This site on a Bacteroidales restriction endonuclease S subunit poses a problem of mixed chemistry. Its helices and loops place aromatic and aliphatic side chains beside charged ones, so a binder has to cover greasy surface without stranding polar groups away from water. The binder here is a helical miniprotein of 70 residues.

Target sequence: MSAISKQAFAQKPNGWNRLDTLFSKGKAGGTPTSTNKEYYNGEIPFLSINDITKQGKYVRYTENHLSRSGLENSSAWVVPEYSLIISMYASVGLVTINEVPITTSQAMFAMQLRDKDLLDYLYYYLSYFKYRHIHKYLETGTQSNINADIVRGIMIPTYGHSRNMKIASTLQGIDAKMVV

Starting binder sequence: QLSPEEKLEKFAEKVAMYLLEKYGDDPEKAGDVFIKIIKAYAKAQGIKLTKKALKSLAFDTKEAIFKRLA

All structures and outcomes below are computed predictions, and none has been confirmed by experiment. Each mutant is built on and compared with the reference, the best design so far. Substitutions always refer to the binder.

P27->K leaves predicted affinity about the same. In helix 2, the proline rests against target S169. Lysine keeps that contact, adds a backbone hydrogen bond to it and reaches target Q172, but these additions bring no clear benefit, and proline stays.

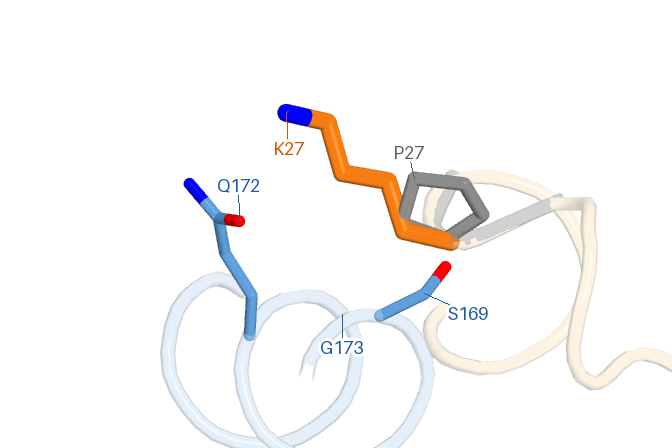
P27->K near target S169, Q172 and G173, with the old side chain in gray, the new one in orange and target residues in blue. These views use one predicted model apiece and draw its polar contacts as dashes; the text counts only contacts that most of the models share.

L19->I + G31->N is strongly disfavored by the calculation. Binder L19 in helix 1 only grazes target T170, while G31 in helix 2 lies just against target G173, I174 and K177. The mutant cannot be placed reliably, so it has no new contacts to interpret. Asparagine may crowd a spot that suits glycine, but neither substitution is tested alone, and both are dropped.

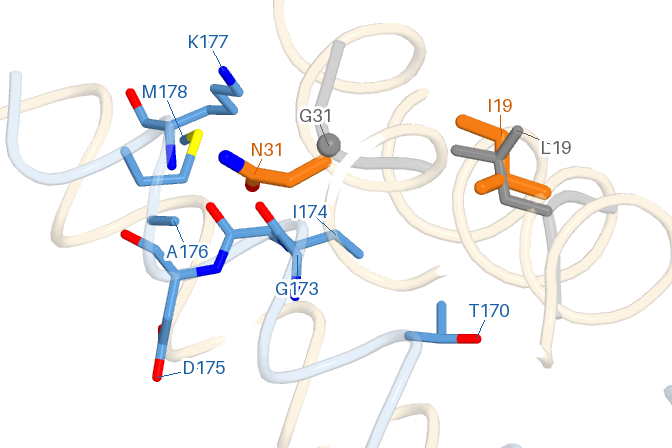
L19->I + G31->N laid onto the reference pose, near target T170, G173, I174 and K177.

E63->V comes out ahead in the prediction and becomes the reference. The helix 3 glutamate lies against target Y128 and forms a salt bridge with target R132. Valine gives up the bridge and touches both Y128 and Y131 of the target, while binder K67 also reaches Y128. A compact nonpolar group plausibly suits these rings better than a carboxylate does.

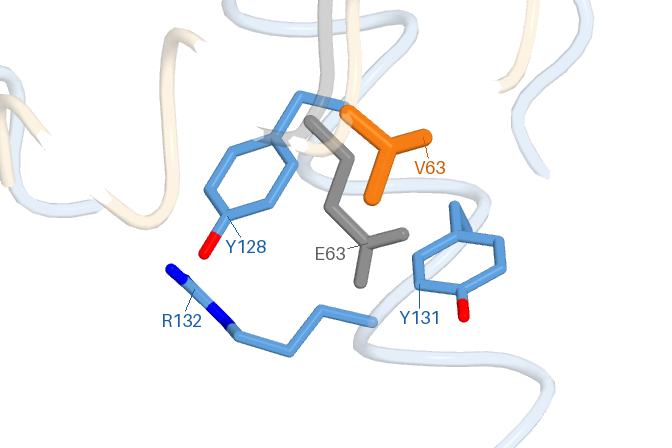
E63->V beside target Y128, Y131 and R132.

F11->L makes no appreciable difference to the prediction and is left behind. Neither side chain at this helix 1 position holds a lasting contact with the target, and a new contact between binder L20 and target F9 brings no evident gain.

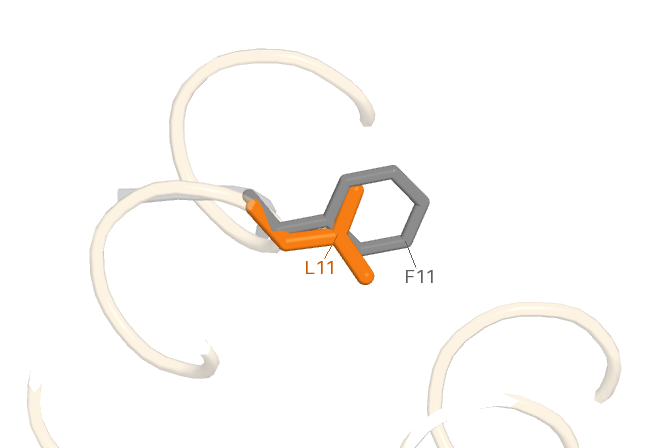
F11->L, with no target residue near enough to be drawn.

With L57->F, predicted affinity is higher, and the substitution is kept. Neither residue at this helix 3 position touches the target steadily, so direct contacts do not explain the gain. Elsewhere, binder L19 and I65 pick up target I174 and L171, respectively, while binder L20, K62 and K67 lose contacts. The larger ring may act indirectly by adjusting how the binder's helices sit together.

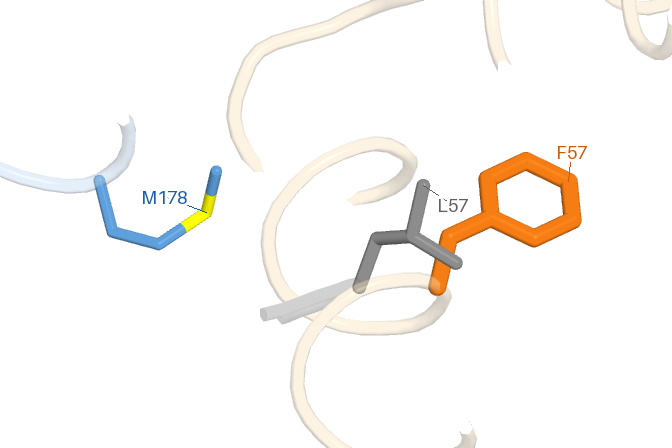
L57->F, shown with target M178.

D26->S comes out level with the reference and is not retained. Aspartate and serine both merely brush target S169 from a binder loop. Although binder P27 gains contact with that residue, the charge at position 26 appears to matter little.

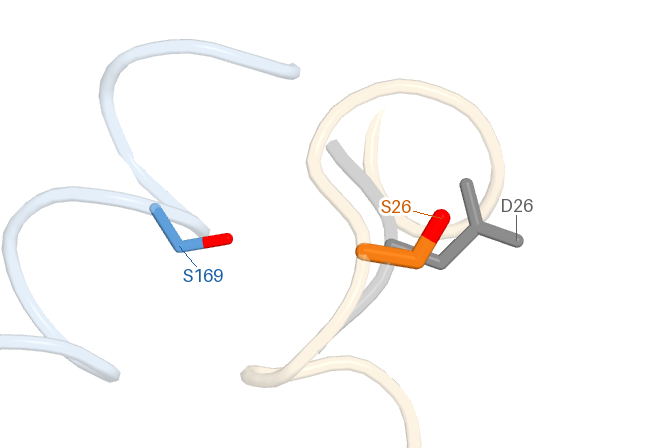
D26->S near target S169.

F66->Y falls far behind in the prediction. From helix 3, phenylalanine nestles among target Y124, Y125, Y128, I167 and L171, and tyrosine loses Y125 and I167 from that set. The added hydroxyl probably lacks either room or a hydrogen-bond partner in this largely nonpolar pocket. Phenylalanine stays.

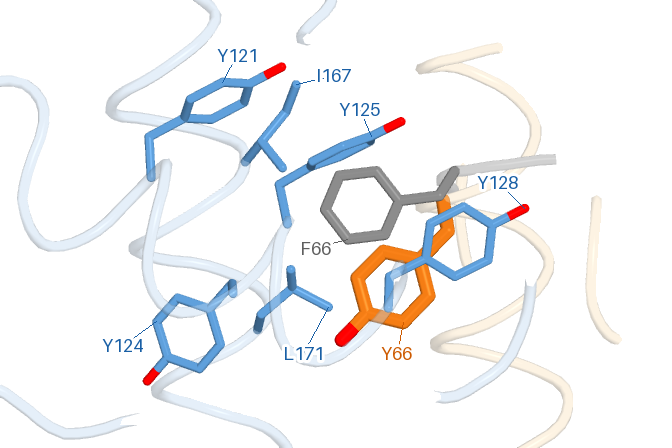
F66->Y among target Y121, Y124, Y125, Y128, I167 and L171.

For F66->L, predicted affinity is lower, and the reference stands. Leucine still meets target Y125, Y128 and L171 but loses Y124 and I167. Nearby, binder I65 gains target T170, and binder L69 gains target Y121 and Y125. The penalty is milder than with tyrosine, which suggests that leucine matches the pocket's chemistry while filling it less completely than phenylalanine.

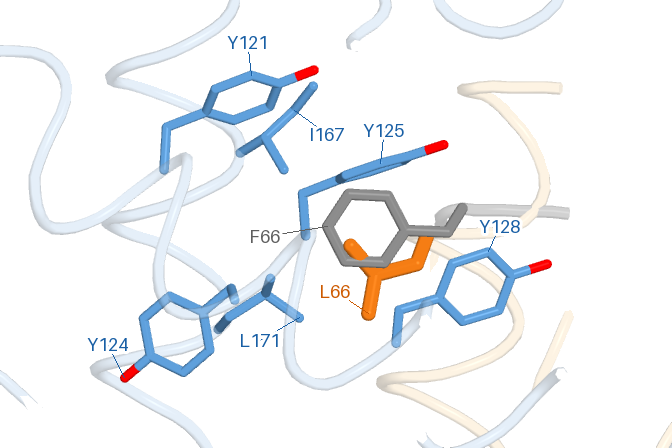
F66->L among target Y121, Y124, Y125, Y128, I167 and L171.

A70->Y is neither favored nor disfavored by the calculation. The binder's terminal alanine touches target W16, and tyrosine extends this to target Y125 and Y128. Extra packing at a potentially mobile chain end may be worth little, and alanine remains.

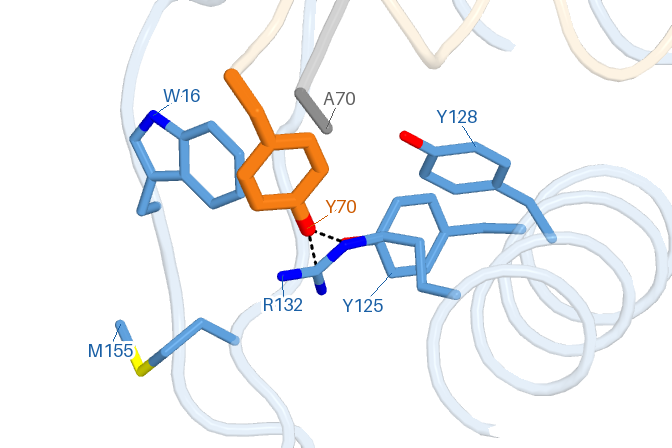
A70->Y near target W16, Y125 and Y128, with the old binder laid onto the new pose.

F66->A lowers predicted affinity sharply and is discarded. Of the pocket residues around the phenylalanine, alanine reaches only target Y128. The binder shifts, bringing its F57 and T61 onto target M178, while its L19, L54 and F59 lose contacts. Together with the tyrosine and leucine results, this points to a need for both bulk and nonpolar character at position 66.

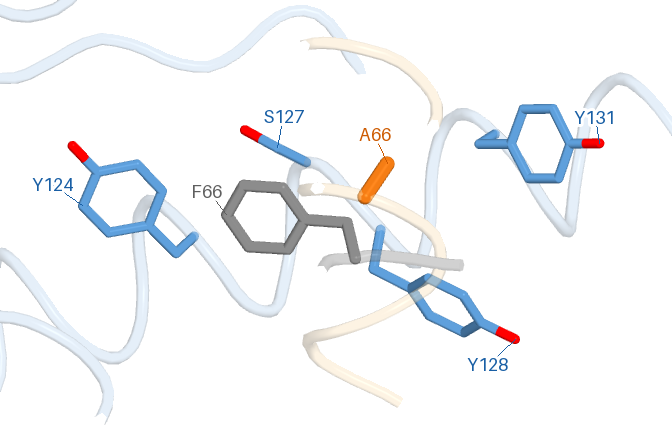
F66->A near target Y124, S127, Y128 and Y131, with the old binder laid onto the new pose.

D32->E + F34->L is favored by the calculation, and both helix 2 substitutions enter the reference. Glutamate preserves the salt bridge to target K177 and also lies against that residue. Leucine keeps phenylalanine's contact with target M178 but lets go of I174. The pose moves: binder P27 meets target T170 and G173, and binder E28 also meets G173, while binder L19 and L20 withdraw from target I174, K166 and I167. The gain may come from helix 2 taking over from helix 1 here, but it cannot be assigned to either substitution.

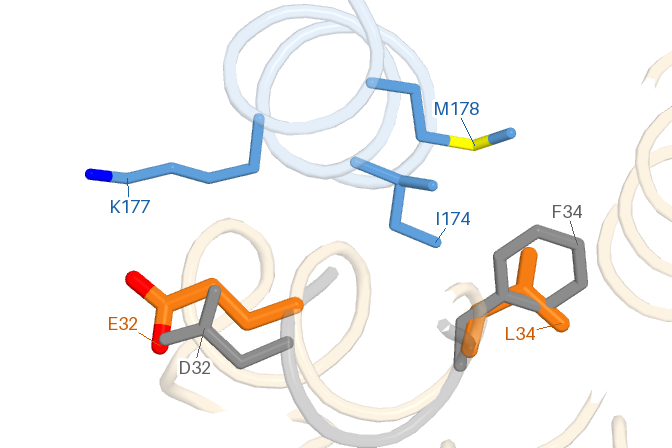
D32->E + F34->L near target I174, K177 and M178, with the old binder laid onto the new pose.

I35->S raises predicted affinity and is carried forward. In helix 2, isoleucine leans on target M178, whereas serine contacts target V179 and hydrogen-bonds to its backbone. Binder K62 gains contact with M178, and binder E32 loses its salt bridge to target K177. Loops often leave backbone groups available for pairing, which may explain why a small hydroxyl-bearing residue suits this spot.

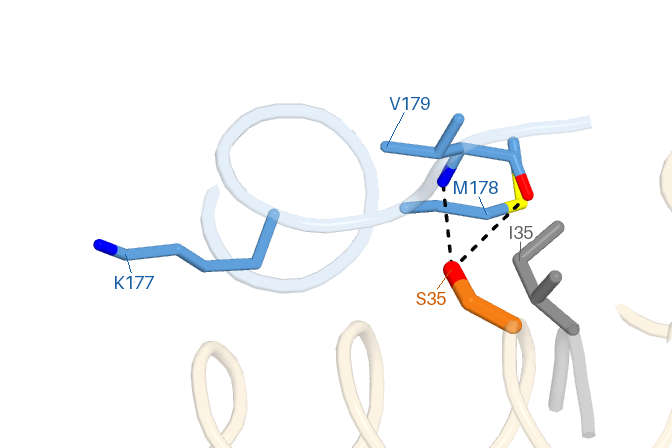
I35->S beside target K177, M178 and V179.

L54->M + K62->M, both in helix 3, comes out far behind in the prediction and is dropped. Position 54 only trades a glancing contact with target V180 for one with K177. Binder K62 lies along target Y128, I174 and M178 and forms a salt bridge with D175. Methionine touches target L171, I174, D175 and M178 but cannot pair with the charge, and the backbone hydrogen bond from binder G24 to target K166 also disappears. Leaving D175 unpartnered is a likely cost, though the double mutant does not isolate it.

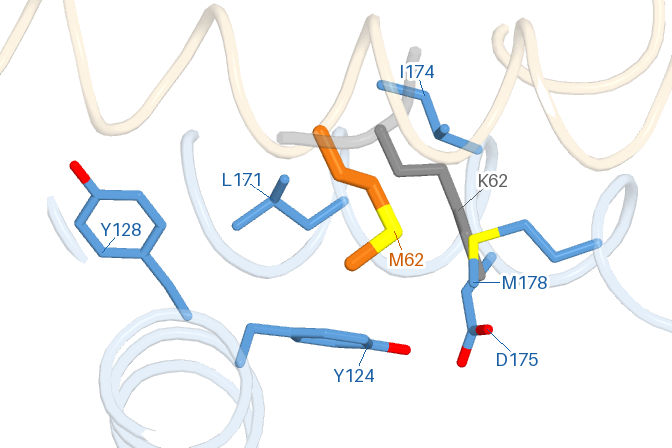
K62->M among target Y128, L171, I174, D175 and M178.

K67->L leaves the prediction essentially unchanged, so lysine stays. Both residues, near the end of helix 3, touch target F9 and F129 and make a backbone-to-backbone hydrogen bond with target A10. Leucine adds target I4 and Q7, while binder E13 and D60 form hydrogen bonds to target Q7 and S2, respectively. Engaging more of the target's N-terminal stretch seems to offer little.

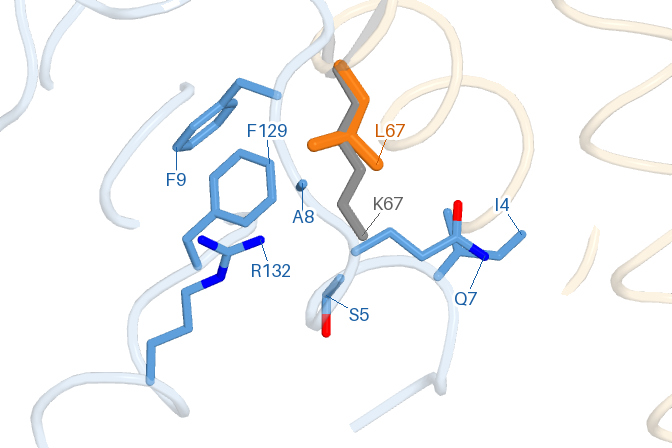
K67->L near target I4, Q7, F9 and F129.

With E32->D + L69->E, predicted affinity is much lower, and neither substitution is kept. Aspartate forms a salt bridge with target K177, which glutamate only rests against. In helix 3, L69 covers target I167 and T170, but its replacement leaves them and scarcely reaches target K12 and P13. The pose shifts, restoring contacts for binder L19 and L20 at the expense of G24 and P27. A charge on a nonpolar patch is a plausible cause, although reversing the earlier change at position 32 may contribute.

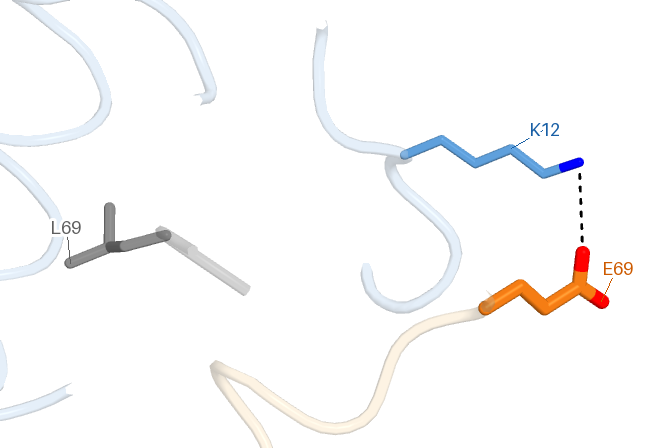
L69->E near target K12, with the old binder laid onto the new pose.

E32->R is about even with the reference in the calculation and is not adopted. Arginine lies against target K177 as glutamate does, despite bringing like charges together. This suggests that charge pairing at position 32 contributes little in this pose.

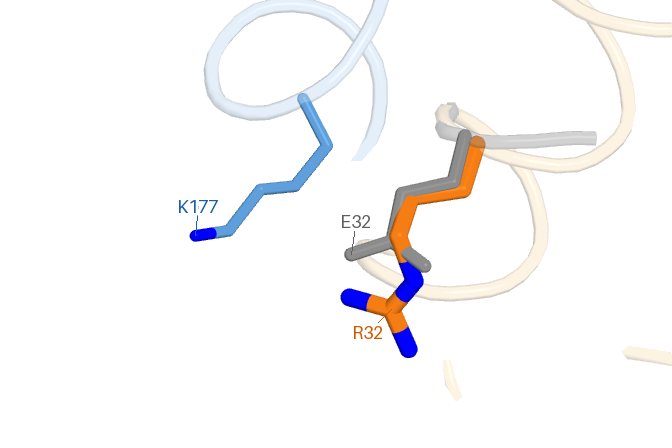
E32->R beside target K177.

The best design overall carries D32->E + F34->L + I35->S + L57->F + E63->V. It comes out far ahead of the starting binder in the prediction, and its interface is modelled with confidence.

Final binder sequence: QLSPEEKLEKFAEKVAMYLLEKYGDDPEKAGEVLSKIIKAYAKAQGIKLTKKALKSFAFDTKVAIFKRLA

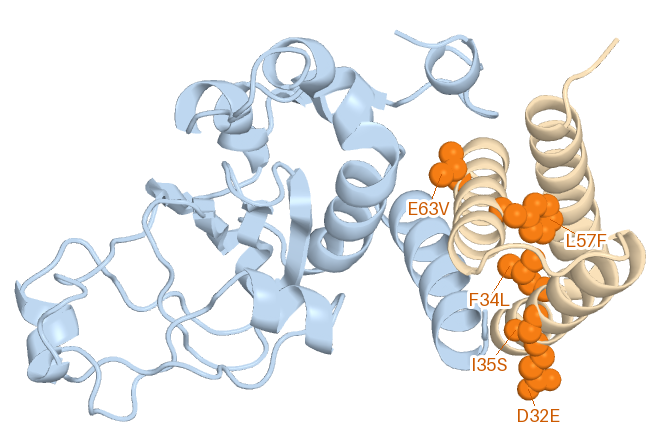
The whole final complex, with the target in pale blue, the binder in pale orange and side chains that differ from the start as orange spheres.

The predictions favor a binder anchored by phenylalanine at position 66, enclosed by target F9, Y121, Y124, Y125, Y128, F129, I167 and L171. Around it they favor nonpolar side chains on helix 3: valine at 63 against target Y128 and F129, and probably leucine at 69 against target I167 and T170. Lysine appears to suit position 62, where its chain covers nonpolar surface and its charge meets target D175. Phenylalanine at 57 helps, apparently indirectly.

On helix 2, the calculation prefers serine at 35, bonded to the backbone of target V179. It favors glutamate at 32 and leucine at 34 as a pair, although 32 then tolerates a reversed charge. The predictions argue against shrinking binder F66 or adding a hydroxyl to it. On the weaker evidence of double mutants, they also argue against removing the charge at 62, introducing one at 69 or enlarging G31. Extra peripheral contacts from binder positions 27, 67 and 70 bring no clear predicted gain.